Substitutions in a nanobody designed against a GIY-YIG nuclease family protein

The target was a GIY-YIG nuclease family protein from Ramlibacter sp. WS9.

Target sequence: MASVTPYWLYLLECEGGVYYAGIALDVEQRFFQHVFGLGAKFTRSRPPLRVLAAREYLSKGDALRAELRLKALPRSSKLGFFEVEAKTRLA

Starting nanobody, numbered sequentially along the chain: QVQLQESGGGLVQAGGSLRLSCKASGITVSSYEITWYRQAPGKERELVALINRKGRTGTVDSVKGRFTISRDNVQNTVYLEMNNLKPEDTAVYYCNAFNIYSGEDYWGQGTQVTVSS

Predicted complex (target, then binder):
Amino acid sequence: MASVTPYWLYLLECEGGVYYAGIALDVEQRFFQHVFGLGAKFTRSRPPLRVLAAREYLSKGDALRAELRLKALPRSSKLGFFEVEAKTRLA
Amino acid sequence: QVQLQESGGGLVQAGGSLRLSCKASGITVSSYEITWYRQAPGKERELVALINRKGRTGTVDSVKGRFTISRDNVQNTVYLEMNNLKPEDTAVYYCNAFNIYSGEDYWGQGTQVTVSS
């Protein structure tokens, strides 16, 4: 049975103004991993500076589909992706 | 009003030590990811060290073993202890308080660290 555990789509700013996108259960912990060399190959060669945006999805599948859409966007449109899609979780 | 006040910078000879402080008012530091950044003239700002809300700490490879970040919840202050300083550590150091989930993002004014050879 597919998990219904919420997942987050996130966007990082890395050195050189380059963006990196990923998904995680815990964005804060995943960012920590990227900064300290436990993340993806890309972020090891382009150290991350901060999280620019994050958005919660109801499931991993939803987050993965959103990640594909985000990665297909030009850089100039990636931040806007998070603003147009309203958060599905209320605080 | 939320304020982050950095202090403790100055001029020091190579091999020396400094302790930077980031004192917060208007927020509780343990509710934020606290990051020390630095920026040297003509260079991009770089992340140096961070402490997350759960208290996990880390430092980047270029300062590993020399810099330590810590948090004092009673004083509402985050520290960057810098040992065995090198000329390449010369920069303005900035404290940032960020909460990913609320979007709150606060910056200090910076404190200058100058390491002479």

All structures and binding outcomes came from computed predictions of the interface, and none was measured.

In trial 1, T57V left predicted binding essentially unchanged from the starting design. Binder Thr57, in CDR2, only grazed target Phe32, and valine, which has a methyl group in place of the hydroxyl, did the same. Elsewhere, binder Tyr101 gained packing against target Val27 and hydrogen bonds to target Asp26 and the Glu28 backbone, without evident benefit. Thr57 was retained.

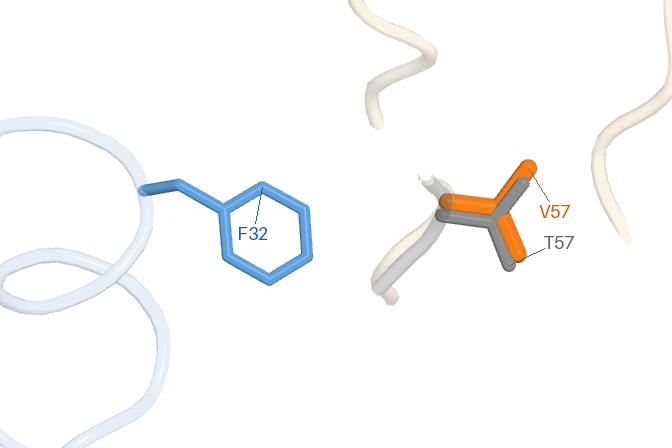
T57V beside target Phe32, with the old side chain in gray, the new one in orange and target residues in blue. Throughout, dashed lines are the polar contacts of just the one model drawn; the text goes by what most predictions agree on, which may be fewer bonds.

Trial 2, D105W, produced a large predicted loss. Binder Asp105, in CDR3, had formed a salt bridge with target Arg50, whereas the tryptophan variant could not be placed reliably on the target. The loss may have reflected the missing charge pair, the bulk of the indole ring, or both. The substitution was discarded.

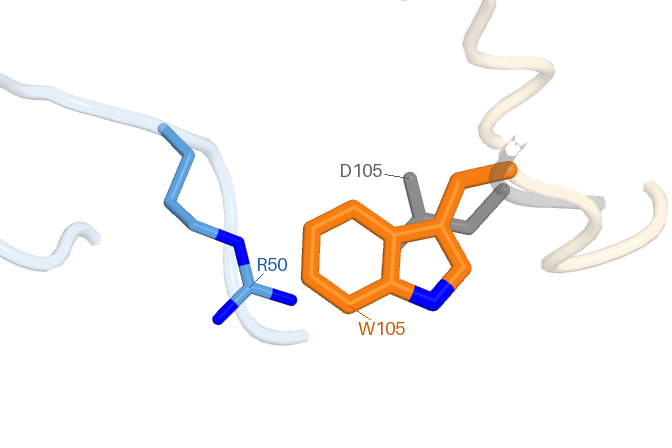
The D105W substitution, shown with target Arg50.

In trial 3, I100V outperformed the starting design in silico. Binder Ile100, in CDR3, had rested against target Val27, Val51 and Ala54. Valine, shorter by one carbon, still met both target valines but no longer reached Ala54, while neighboring binder Tyr101 gained a hydrogen bond to target Asp26 and packing against target Val27. The smaller side chain may have fitted this hydrophobic patch more comfortably, since similar Tyr101 contacts had brought no benefit in trial 1. This variant became the best design so far.

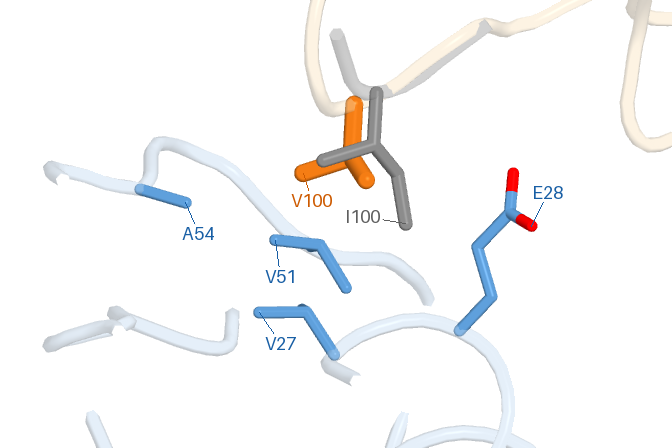
I100V among target Val27, Glu28, Val51 and Ala54.

G58R, in trial 4, underperformed the best design so far by a wide margin in silico. Binder Gly58, in CDR2, had lain in light contact with Phe32 and Phe36 on a target helix, and with arginine no dependable binding arrangement emerged. A long, charged side chain was plausibly hard to accommodate against these aromatic rings, although the loss of glycine's backbone flexibility could also have mattered. Gly58 was kept.

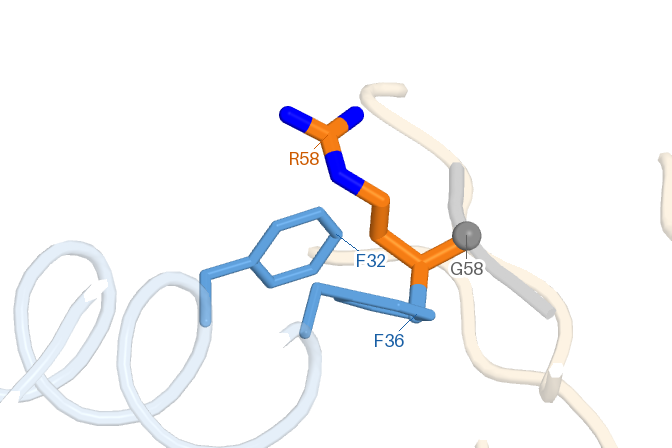
G58R next to target Phe32 and Phe36.

Trial 5 introduced E33M, with no appreciable change in predicted binding. Binder Glu33, in CDR1, had leaned on target Phe31, and methionine contacted both that ring and target Glu28. Binder Leu50 exchanged its contact with target Phe31 for one with Val35, and binder Arg53 gained a backbone hydrogen bond to target Glu28. An uncharged side chain was chemically reasonable beside an acidic target residue, but these rearrangements gave no net advantage, and the substitution was not adopted.

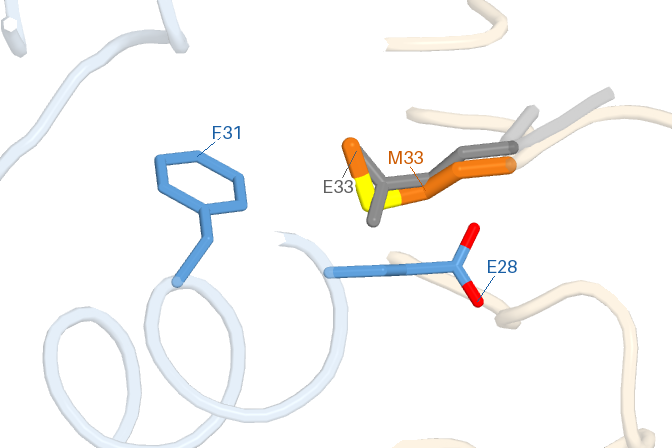
E33M with target Glu28 and Phe31.

A large predicted loss followed R53N in trial 6. Binder Arg53, in CDR2, had both lain against target Glu28 and formed a salt bridge with it. The asparagine variant yielded no trustworthy model of the complex. Being short and neutral, asparagine probably supplied neither the reach nor the charge suited to this acidic site, and the substitution was dropped.

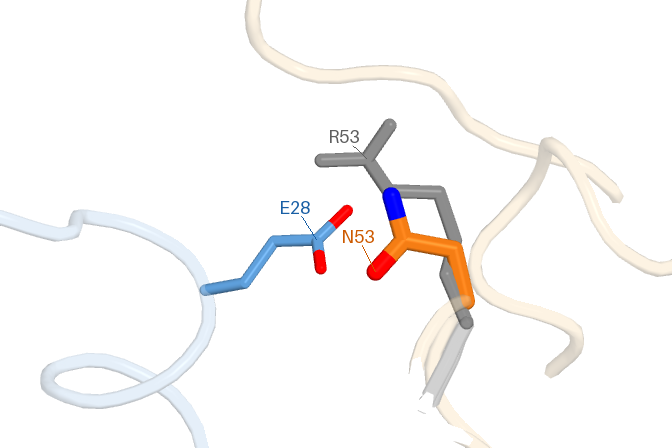
R53N near target Glu28.

In trial 7, R53Y also underperformed severely in silico. The packing and salt bridge between binder Arg53 and target Glu28 again gave way to an uncertain placement of the nanobody. Tyrosine is large and can donate a hydrogen bond, so the two trials together suggested that bulk and polarity could not stand in for a flexible, positively charged side chain. Arg53 remained.

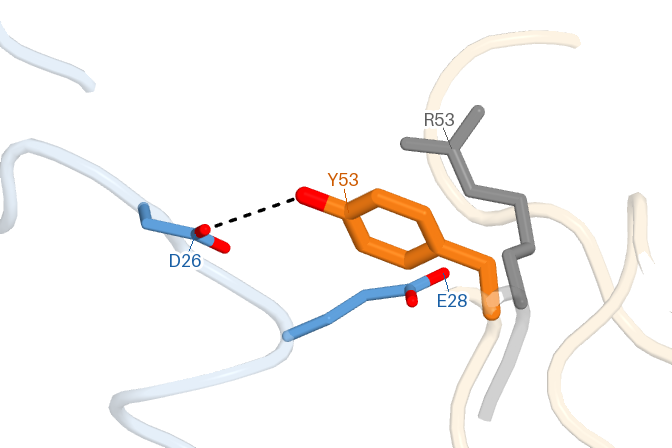
R53Y alongside target Asp26 and Glu28.

Trial 8, T57A, gave a predicted gain. Binder Ala57 made only glancing contact with target Phe32, just as threonine had, so the contacts did not explain the result. Because valine had been neutral here, one possibility was that CDR2 benefited from a small residue without a branch close to the backbone. T57A was carried forward with I100V.

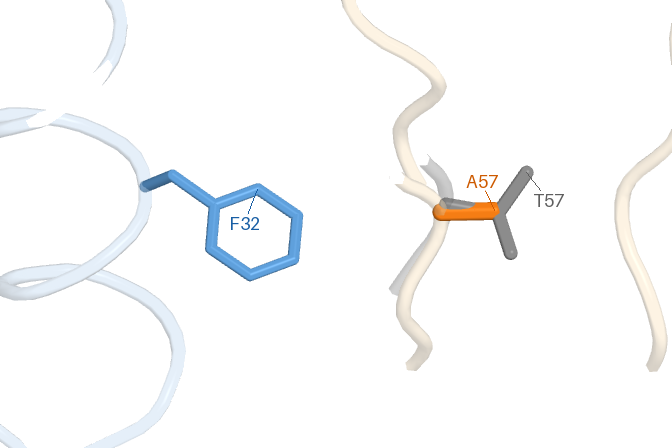
T57A, shown with target Phe32.

In trial 9, G58N underperformed the best design so far in silico. Binder Asn58 pressed against target Phe32 and Phe36, which glycine had only brushed, so closer contact did not mean better predicted binding. The polar amide may have gained too little from these nonpolar rings to repay the cost of shedding water or adjusting the backbone. The substitution was not kept.

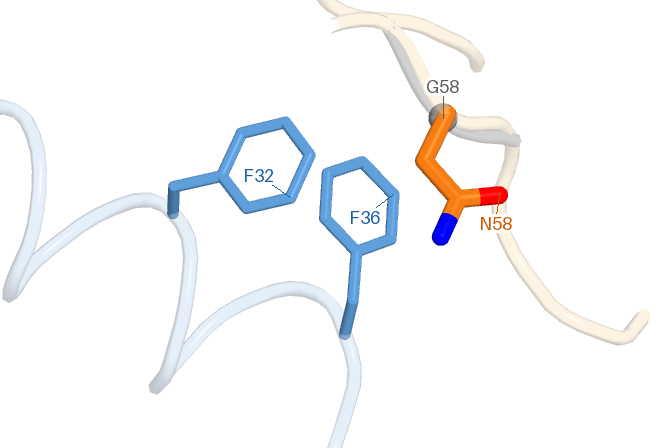
G58N beside target Phe32 and Phe36.

Trial 10 combined S30R/G58N/G103H and resulted in a large predicted loss. Binder position 30, in CDR1, had no persistent target contact as either serine or arginine. Binder Asn58 again lay against target Phe32 and Phe36, and binder His103, in CDR3, just reached target Ala54, whereas glycine had made no lasting contact. G58N had been unfavorable alone in this background and probably contributed, but the further decline could not be assigned to a particular substitution. The set was discarded.

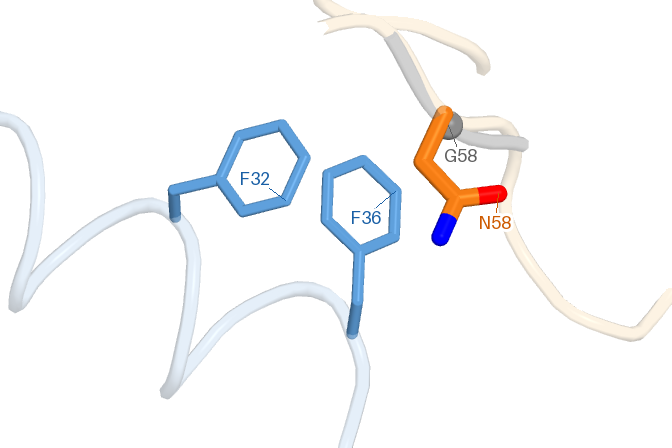
The G58N substitution of trial 10, with target Phe32 and Phe36.

A57E/G58W/T59M, in trial 11, greatly underperformed in silico. These consecutive CDR2 residues had skimmed the target helix, with binder Ala57 near target Phe32, binder Thr59 near target Phe36 and binder Gly58 near both. The variant had no reliably modelled complex from which to read new contacts. Added bulk and charge may have disturbed the close approach to the helix, although the individual effects were not separable. None of the substitutions was retained.

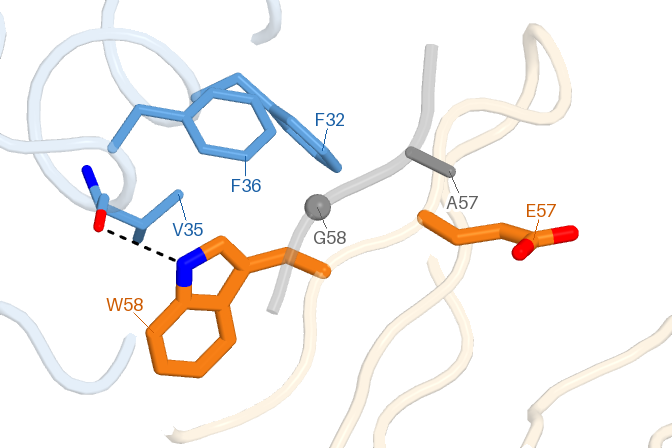
G58W and A57E with target Phe32, Val35 and Phe36.

In trial 12, E33M/N52I/G103H outperformed the best design so far in silico. Binder Met33 removed a negative charge from beside target Glu28 and packed against both Glu28 and Phe31. In CDR2, binder Asn52 had only grazed target Glu28 and Phe32, whereas isoleucine settled against target Glu28 and Gln29. Binder His103 replaced a glycine that had no stable contact, meeting target Ala53 and Val84 and hydrogen bonding to the target Ala54 backbone. Elsewhere, binder Leu47 gained contact with target Leu49, while binder Tyr101 lost its packing and hydrogen bond with target Val27.

Relief of charge repulsion and more extensive packing were both plausible contributors, but no substitution could be credited individually. E33M alone had been neutral in an earlier background, and the other two had not been tested singly. All three were carried forward.

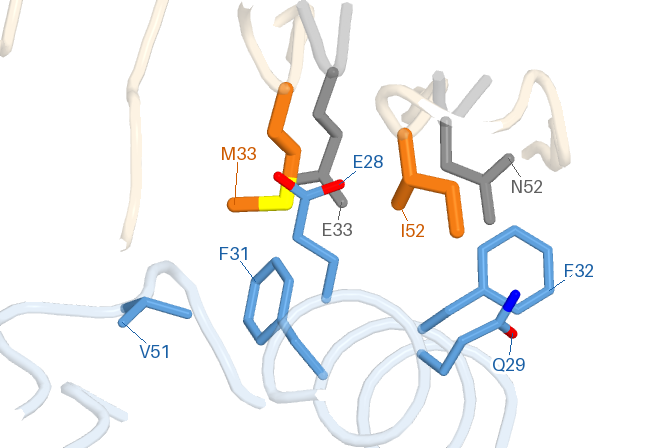
E33M and N52I among target Glu28, Gln29, Phe31, Phe32 and Val51.

Trial 13 applied G58N to this new background, and predicted binding stayed about level. Binder Asn58 once more turned light contact with target Phe32 and Phe36 into fuller packing, and binder Ile52 also reached target Phe32. The contrast with trial 9 suggested that the cost of asparagine depended on the surrounding binder residues. It offered no advantage in either setting, and Gly58 stayed.

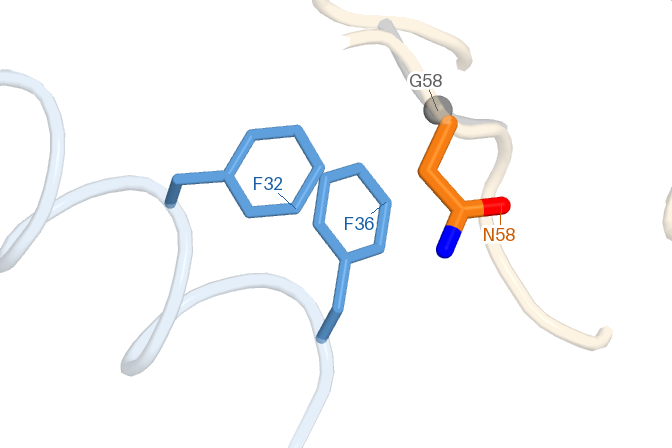
G58N in trial 13, next to target Phe32 and Phe36.

With I52H, trial 14 brought a large predicted loss. Binder Ile52 had contacted target Glu28 and Gln29, but histidine kept only Glu28. Adjacent binder Arg53 lost its packing and backbone hydrogen bond with target Glu28, and binder Leu47 parted from target Leu49. Binder Val100 gained packing and a backbone hydrogen bond with target Glu28, and binder Leu50 reached target Val35, but these did not compensate. The flat, more polar ring may have shifted how CDR2 sat on the helix. Ile52 was retained.

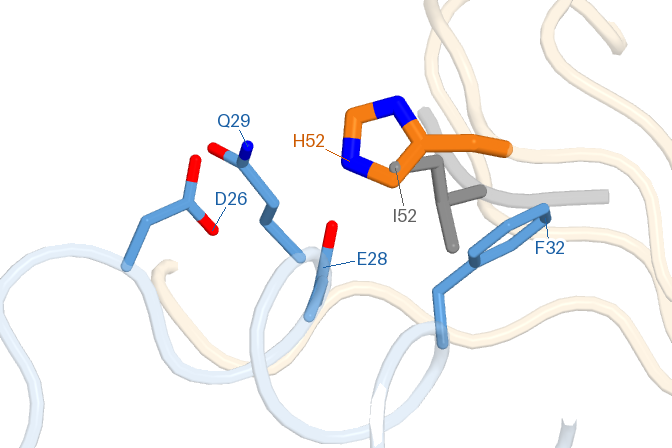
I52H with target Asp26, Glu28, Gln29 and Phe32.

In trial 15, F98S performed on a par with the best design so far in silico. Binder Phe98, in CDR3, had rested on target Val51, whereas serine made no consistent contact. Binder His103 also lost its interactions with target Ala53, Ala54 and Val84. Meanwhile, binder Leu50, Ile52 and Val100 gained packing against target Val35, Phe32 and Ala54, respectively. Either this redistribution offset the losses or the lost contacts had contributed little. The substitution was not adopted.

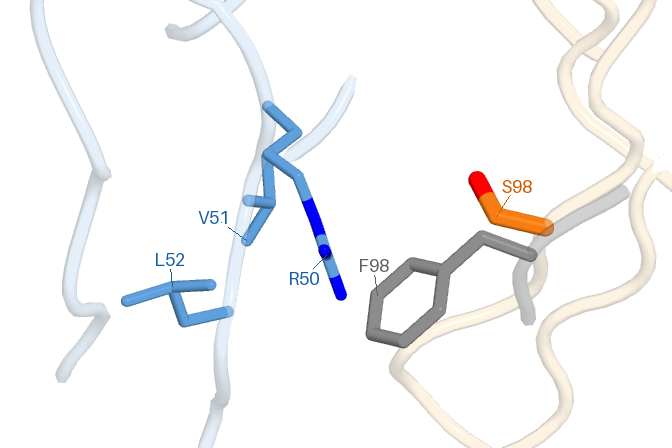
F98S near target Arg50, Val51 and Leu52.

Trial 16, R53K, made little difference to predicted binding. Binder Lys53 preserved arginine's packing and backbone hydrogen bond with target Glu28, though not the salt bridge, and binder Ile52 gained contact with target Phe32. Set against asparagine and tyrosine, lysine suggested that a long, positively charged side chain mattered more than one particular salt bridge. Arg53 was kept.

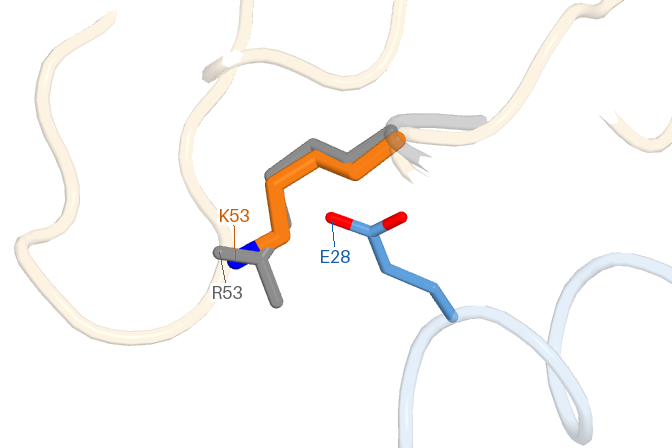
R53K beside target Glu28.

The best design overall came from trial 12 and carried E33M/N52I/T57A/I100V/G103H. It greatly outperformed the starting nanobody in silico, and its interface was predicted with confidence.

Final sequence: QVQLQESGGGLVQAGGSLRLSCKASGITVSSYMITWYRQAPGKERELVALIIRKGRAGTVDSVKGRFTISRDNVQNTVYLEMNNLKPEDTAVYYCNAFNVYSHEDYWGQGTQVTVSS

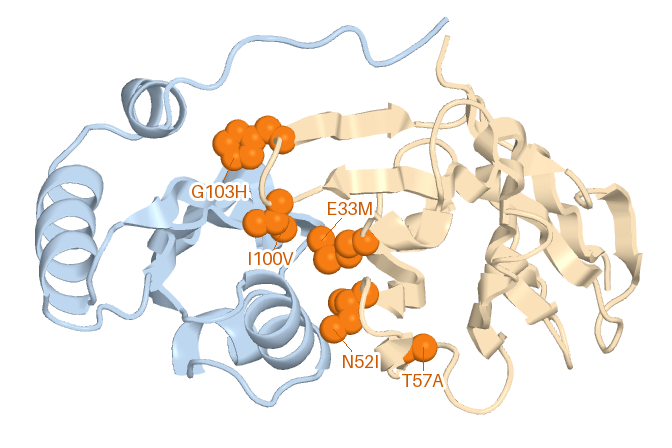
The whole final complex, with the target in pale blue, the binder in pale orange and the side chains that differ from the start as orange spheres.

Overall, the predictions favored a binder that covered the target's hydrophobic surface with nonpolar side chains and complemented the nearby charges. Binder Met33, Leu47 and Leu50 together covered the helical face formed by target Phe31, Phe32, Val35 and Phe36, while binder Ile52 lay against target Glu28 and Gln29. Binder Tyr37, Arg56 and Tyr101 added packing against target Leu49, Phe32 and Trp8, respectively, and binder Lys54 paired with target Asp26, although these positions, like 47 and 50, were never varied. The clearest preferences were for arginine or lysine at binder position 53, facing target Glu28, and for keeping binder Asp105 opposite target Arg50.

The predictions also favored modest size at several binder sites, namely alanine at 57, glycine at 58 and valine over isoleucine at 100, while the aromatic ring at 98 appeared dispensable. They disfavored the neutral replacements tried at 53, histidine at 52, tryptophan at 105 and bulky residues at 58, where even asparagine was at best tolerated despite its added contact.